# An antibody Fv against citrate lyase acyl carrier protein

The target is a bacterial citrate lyase acyl carrier protein.

Target sequence: MISVGTTESNDCLISVKKHKKLEIFFINEEENPYANHIKKLINDYCLDNNHSNVFIEINDKGALDFCILARLKTALERLEK

Starting Fv, numbered sequentially along each chain: VH: QVQLVQSGAEVKKPGSSVKVSCKASGGSFSDYAISWVRQAPGQGLEWMGGIIPISGITNYAQKFQGRVTITADESTSTAYMELSSLRSEDTAVYYCARDMVKESAYAFGYWGRGTLVTVSS VL: DIQMTQSPSTLSASVGDRVTITCRASEGIFNNLAWYQQKPGKAPKLLIYKADILQSGVPSRFSGSRSGTEFTLTISSLQPDDFATYYCQQSKGSSITFGGGTKVEIK

This is the structural model for those sequences.
Amino acid sequence: MISVGTTESNDCLISVKKHKKLEIFFINEEENPYANHIKKLINDYCLDNNHSNVFIEINDKGALDFCILARLKTALERLEK
Amino acid sequence: QVQLVQSGAEVKKPGSSVKVSCKASGGSFSDYAISWVRQAPGQGLEWMGGIIPISGITNYAQKFQGRVTITADESTSTAYMELSSLRSEDTAVYYCARDMVKESAYAFGYWGRGTLVTVSS
Amino acid sequence: DIQMTQSPSTLSASVGDRVTITCRASEGIFNNLAWYQQKPGKAPKLLIYKADILQSGVPSRFSGSRSGTEFTLTISSLQPDDFATYYCQQSKGSSITFGGGTKVEIK
Repeated sequence: MISVGTTESNDCLISVKKHKKLEIFFINEEENPYANHIKKLINDYCLDNNHSNVFIEINDKGALDFCILARLKTALERLEK
Repeated sequence: QVQLVQSGAEVKKPGSSVKVSCKASGGSFSDYAISWVRQAPGQGLEWMGGIIPISGITNYAQKFQGRVTITADESTSTAYMELSSLRSEDTAVYYCARDMVKESAYAFGYWGRGTLVTVSS
Repeated sequence: DIQMTQSPSTLSASVGDRVTITCRASEGIFNNLAWYQQKPGKAPKLLIYKADILQSGVPSRFSGSRSGTEFTLTISSLQPDDFATYYCQQSKGSSITFGGGTKVEIK
């Protein structure tokens, strides 16, 4: 898997790999009140940018939405290389 | 030492647009979030939006969605904020600010001196 | 958007006083809270980030704390240089928001 970001406070760690479909896994989902919002954010980004065969794992420690998207974009770009 | 140098004061008519620049020097530019924060006379701070230059990912406050465009030019280490359909209520000092941490916008350690934009008939 | 309710809006104090300023978030924001000082005609200056970490070069009389969604800035012994307006700022979710500000004035 390719990982971008950290598990430090106010950050997130995004890990990606090639997959048969778009699948999003949220680490410790029950402990994060933003989990459903963040999964939708990632899903919408992937649909809008034609990413369909990728597994995405996210560990959010309090990141802003555009931090999450920036790390996701970087991870997906690295996966295609 | 990081410095943010903003473009000069502007006087604008209602209905026009303004584009304010923010040039960074003395450090890395592309992987730090740049935000725009405004302050009307005698009022508090108001975040307008931001950009992470290396990714091009932007985020806008709901109040400004559709009127604000934030861009960055990595080759010149310059961020821009354009606000359209100006009204007198948009009279304010516009600050650019840079995050302390790469690709994470949680604290602004570096600020420009501000750009006064006056909107008057 | 997450609202930040900052209190008081104005505070009168004397040099040497202990000053406390409070911000309450409308929902959970982890420790995603910063404090700024602003003097007239100047840009804001970062004092504290991650709720309780002091920025480099900021005097140790400044401190921050968190209890749930309530955050406090404390100046242990007010100095002449500390008469200014203070803002809290949250950084979680879809946008960044500031508190309404606290003006600290000489008594």

All structures and effects on binding described here are computational predictions, not measurements.

## The light-chain loops

The modeled complex suggests that VL glycine 28 to histidine, together with VL serine 91 to glycine, tightens binding relative to the starting design. VL His28 keeps the backbone hydrogen bond to target Tyr34 and adds a ring that rests against target Pro33. VL Gly91 gives up serine's packing on target Leu64, and several contacts with target Asn10 disappear. The new ring contact may outweigh these losses, although neither substitution is tested alone. This variant becomes the template for further changes.

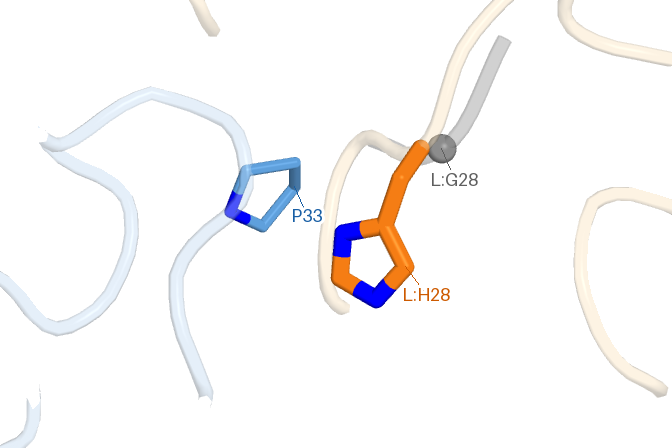
VL glycine 28 to histidine beside target Pro33, with the old side chain in gray, the new in orange and target residues in blue. Here and below, any dashes link polar atoms that lie close in one sampled model; only those that persist from model to model count as bonds in the text.

Introduce VL glycine 93 to glutamate and VL serine 94 to tyrosine, and the prediction is a steep decline in binding. The backbone hydrogen bond from VL position 93 to target Asp65 survives. The glutamate now meets target Tyr34 and His37, and the tyrosine also reaches His37. Added contact may come at the cost of crowding the loop or bringing a carboxylate near Asp65. The template stands.

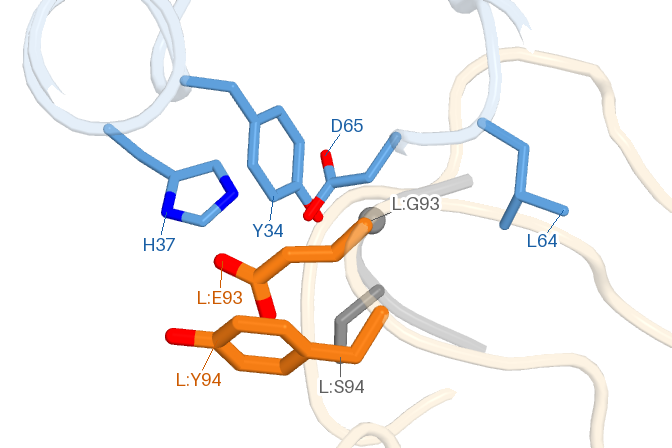
VL glycine 93 to glutamate and serine 94 to tyrosine, with target Tyr34, His37, Leu64 and Asp65.

## CDR-H2 and the helical face

Taken as a pair, VH isoleucine 57 to methionine and VH tyrosine 106 to serine appear to favor binding in the model. Methionine covers the same target residues as isoleucine (Phe66, Leu69, Ala70 and Lys73), and serine, like tyrosine, lies against target Asn10. A flexible chain may settle better on the helix, or a small polar group may suit Asn10, but the similar contacts do not decide the matter. Both substitutions enter the template.

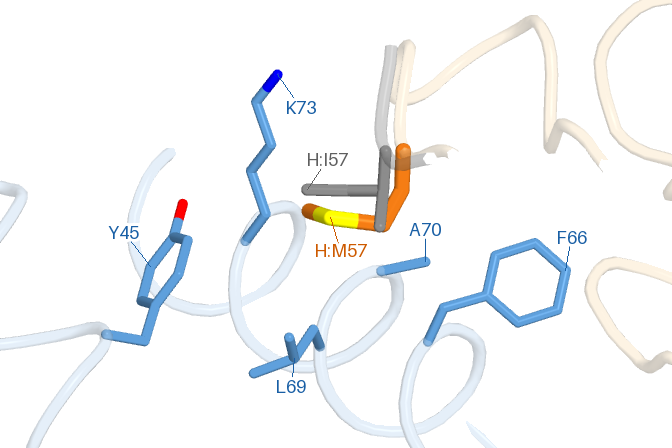
VH isoleucine 57 to methionine, with target Tyr45, Phe66, Leu69, Ala70 and Lys73.

Predicted binding for VH serine 55 to tyrosine with VL lysine 50 to leucine is far worse than the template's. The tyrosine lies across target Ala70 and Lys73 and hydrogen-bonds to Thr74, but serine's backbone bond to Lys73 is gone, as is the contact between VH Ile52 and target Cys67. The leucine puts a nonpolar group against polar target Ser9 and Asn10. Either could be costly, and neither is kept.

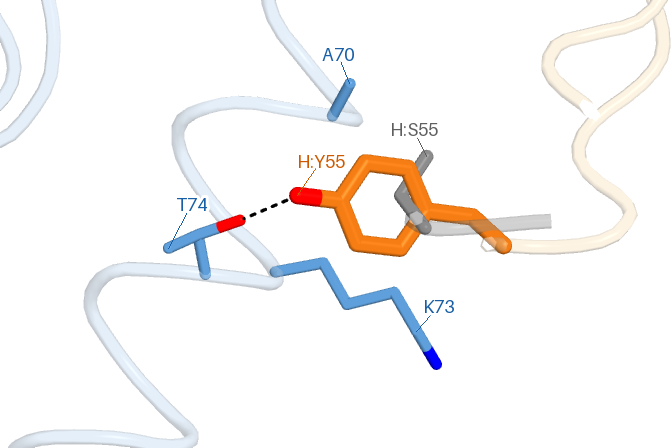
VH serine 55 to tyrosine, with target Ala70, Lys73 and Thr74.

Modeling suggests that VH serine 55 to proline, combined with VH serine 104 to glycine, greatly loosens binding. Proline retains the backbone bond to target Lys73, and glycine, like the serine before it, only grazes the target. Elsewhere, VH Ala105 leaves target Phe66 and VH Ser106 leaves target Asn10. Stiffening one loop while freeing another may disturb their fit. The template is unchanged.

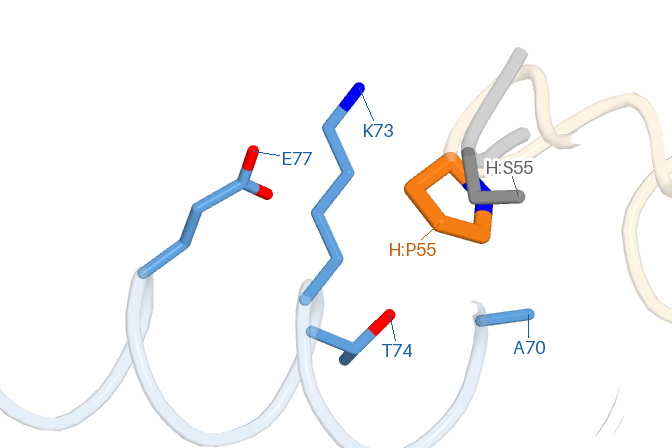
VH serine 55 to proline, with target Ala70, Lys73, Thr74 and Glu77.

Change VH asparagine 59 to histidine and VL glycine 93 to glutamine, and expected binding falls sharply. Histidine preserves the contact with target Phe66, while glutamine adds one with target Tyr34 and keeps the backbone bond to Asp65. Glutamine is neutral, so charge alone is unlikely to explain both setbacks involving VL position 93. Bulk there may be the common factor, though the partner substitutions could be responsible. The pair is dropped.

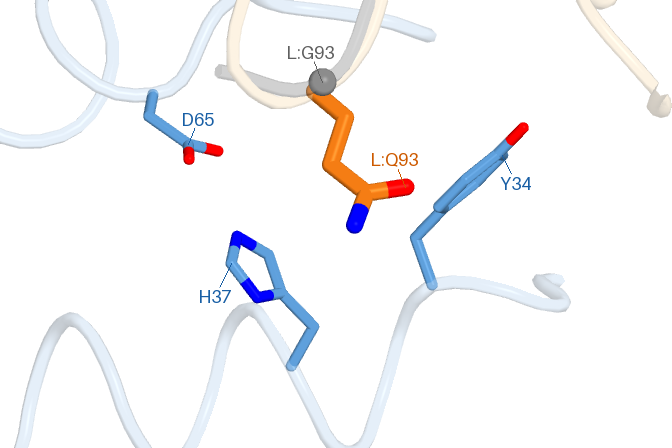
VL glycine 93 to glutamine, with target Tyr34, His37 and Asp65.

## Around target Leu64, Phe66 and Arg71

Together, VL serine 95 to phenylalanine and VL isoleucine 96 to valine appear roughly neutral for predicted binding. VL position 95 only skims target Leu64 with either side chain, and the shorter valine withdraws from it. A new hydrogen bond from VL Ser94 to target Asp65 may offset that loss. The template remains as it is.

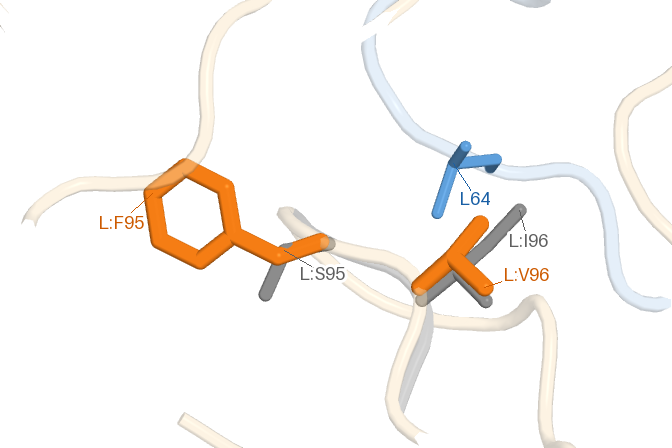
VL isoleucine 96 to valine and serine 95 to phenylalanine, with target Leu64.

For VH glutamate 103 to aspartate, computed binding is worse than the template's. The glutamate only brushes the target helix in this template, whereas aspartate forms a salt bridge with target Arg71. Meanwhile VH Ser106 loses its packing on target Asn10. Perhaps the shorter acid reaches Arg71 only by shifting the loop, and an exposed salt bridge often yields little because both charges must shed water. Glutamate stays.

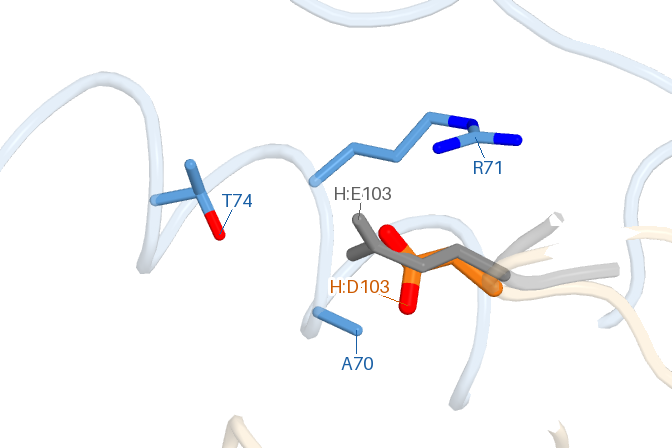
VH glutamate 103 to aspartate, with target Ala70, Arg71 and Thr74.

The modeled complex indicates that VH alanine 33 to valine strengthens binding. Alanine makes no lasting contact, but valine's extra methyl groups reach the ring of target Phe66. VH Ala105 shifts from Phe66 to target Leu64, and VH Ser104 and Ser106 both gain hydrogen bonds to target Asn10. This lone substitution plausibly fills a hydrophobic gap and helps seat CDR-H3. It joins the template.

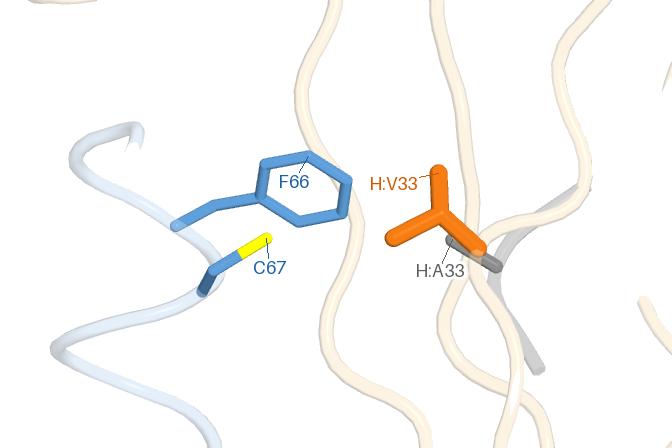
VH alanine 33 to valine, with target Phe66 and Cys67.

## The target's Asn10 loop and its neighbors

Substitute VL asparagine 31 to phenylalanine and the result is a large predicted drop in binding. Asparagine hydrogen-bonds to target Asn10, whereas the phenyl ring cannot and makes only glancing contact. VH Ser106 also stops packing there. This spot seems to need a polar partner, and asparagine is retained.

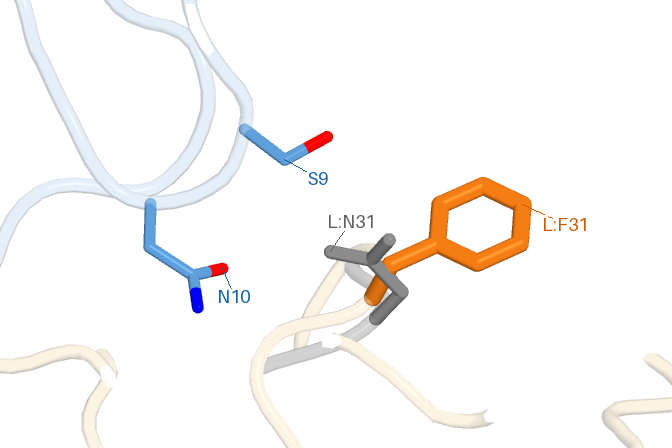
VL asparagine 31 to phenylalanine, with target Ser9 and Asn10.

On its own, VH serine 104 to aspartate appears strongly to disfavor binding in the model. Serine hydrogen-bonds to the backbone of target Asn10, while aspartate merely rests against that residue. Its carboxylate cannot donate a hydrogen bond and may be repelled by nearby target Asp11. The template keeps serine.

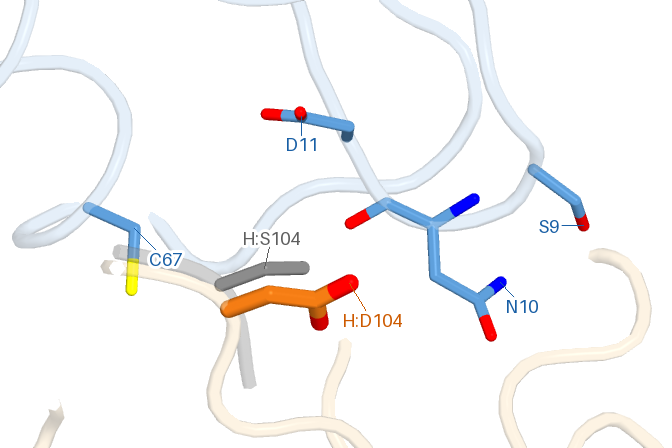
VH serine 104 to aspartate, with target Ser9, Asn10, Asp11 and Cys67.

With VH glutamate 103 to tryptophan and VL phenylalanine 30 to serine, predicted binding falls far below the template's. Tryptophan gains contact with target Ala70 and Arg71, but VH Lys102 loses its backbone bond to Arg71, and both VH serines lose their bonds to target Asn10. VL Ser30 abandons the patch that phenylalanine covers: target Asn32, Tyr34, Lys61 and Gly62. Damage at two separate sites leaves the blame undivided, and neither change is adopted.

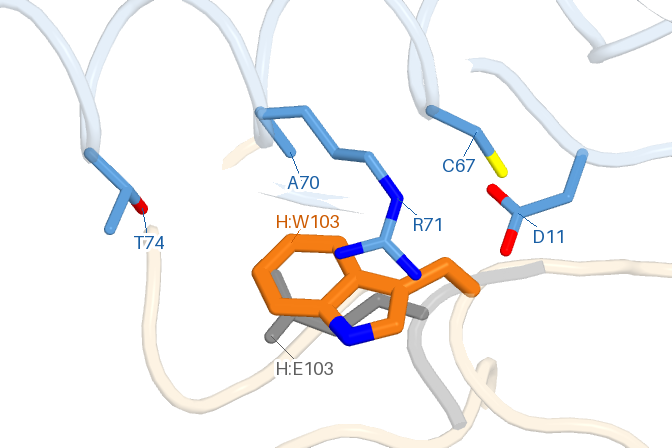
VH glutamate 103 to tryptophan, with target Asp11, Cys67, Ala70, Arg71 and Thr74.

## CDR-L1 and CDR-L3

The model suggests that VL histidine 28 to tyrosine with VL serine 95 to tryptophan leaves binding about the same. Tyrosine reproduces histidine's packing on target Pro33 and backbone bond to Tyr34, so either ring seems to serve. Tryptophan, like serine, scarcely reaches target Leu64. The template is retained.

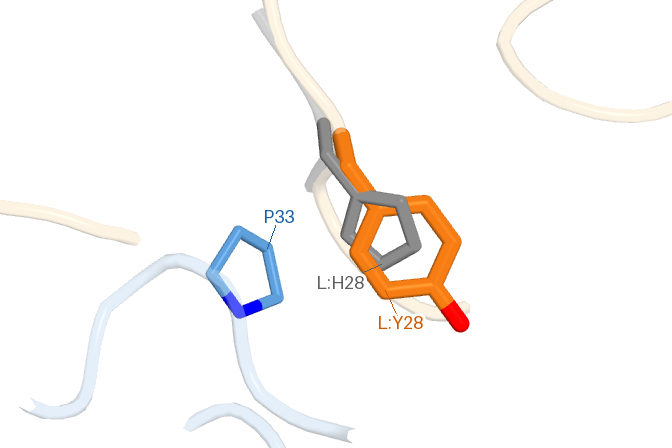
VL histidine 28 to tyrosine, with target Pro33.

Bring in VL glycine 91 to valine and VL isoleucine 96 to methionine, and modeled binding declines steeply. Valine makes only slight contact, while methionine extends from target Leu64 to Phe66. VH Ser106 loses both its hydrogen bond and its packing with target Asn10. Extra bulk where the two chains meet may displace CDR-H3. The pair is set aside.

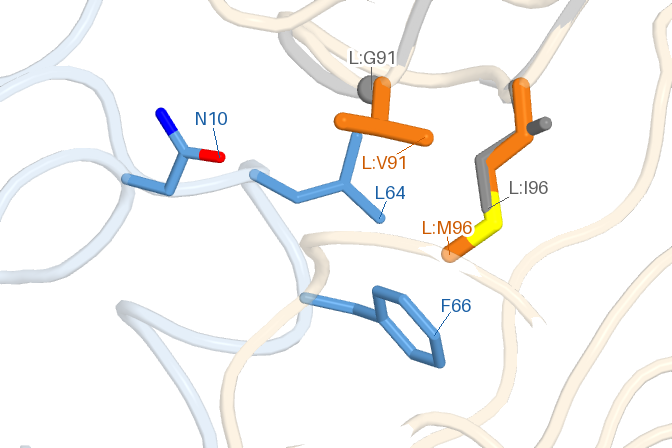
VL glycine 91 to valine and isoleucine 96 to methionine, with target Asn10, Leu64 and Phe66.

In combination, VL glycine 93 to isoleucine and VL serine 95 to phenylalanine are predicted to disfavor binding. Isoleucine touches target Tyr34 and His37 and preserves the backbone bond to Asp65, but VH Met57 trades target Phe66 for Tyr45. Since VL Phe95 also occurs in a neutral variant, suspicion falls on the loss of glycine. The template is again unchanged.

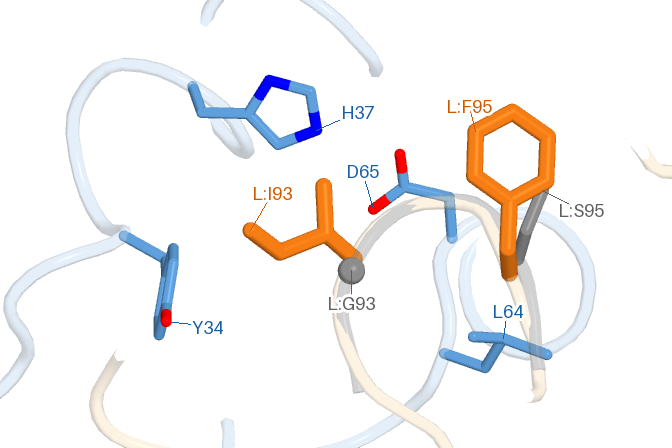
VL glycine 93 to isoleucine and serine 95 to phenylalanine, with target Tyr34, His37, Leu64 and Asp65.

## What the target asks of a binder

The best design carries VH Val33, Met57 and Ser106 with VL His28 and Gly91. Its predicted binding is far better than that of the starting Fv, and its interface is modeled with confidence.

Final sequence: VH: QVQLVQSGAEVKKPGSSVKVSCKASGGSFSDYVISWVRQAPGQGLEWMGGIIPISGMTNYAQKFQGRVTITADESTSTAYMELSSLRSEDTAVYYCARDMVKESASAFGYWGRGTLVTVSS VL: DIQMTQSPSTLSASVGDRVTITCRASEHIFNNLAWYQQKPGKAPKLLIYKADILQSGVPSRFSGSRSGTEFTLTISSLQPDDFATYYCQQGKGSSITFGGGTKVEIK

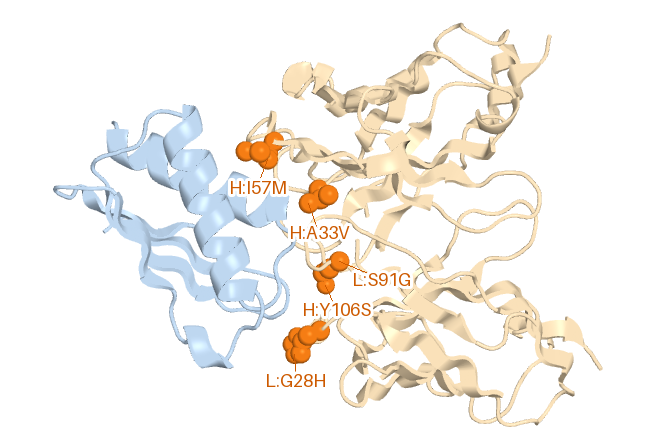
The final complex, with the target in pale blue, the binder in pale orange and side chains that differ from the start as orange spheres.

The predictions favor moderately sized hydrophobic side chains around target Phe66 and Leu64, supplied by VH Val33, Ile52, Met57 and Ala105 and VL Ile96. Target Asn10 is best met by small, neutral hydrogen-bonding groups at VH positions 104 and 106 and VL position 31. Rings at VL positions 28 and 30 cover the region of target Pro33 and Tyr34, and VL Lys92 forms a salt bridge with target Asp60, though that lysine is never varied. Backbone bonds link VH Ser55 to target Lys73, VH Lys102 to Arg71 and VL Gly93 to Asp65.

The predictions argue against an acid at VH position 104, a phenyl ring at VL position 31 and a shorter acid at VH position 103. On the weaker evidence of paired substitutions, they also favor keeping VH Ser55 and the glycines at VL positions 91 and 93, while VL position 95 tolerates bulk without apparent benefit. Throughout, a new contact seems worthwhile only if the surrounding loops keep their fit.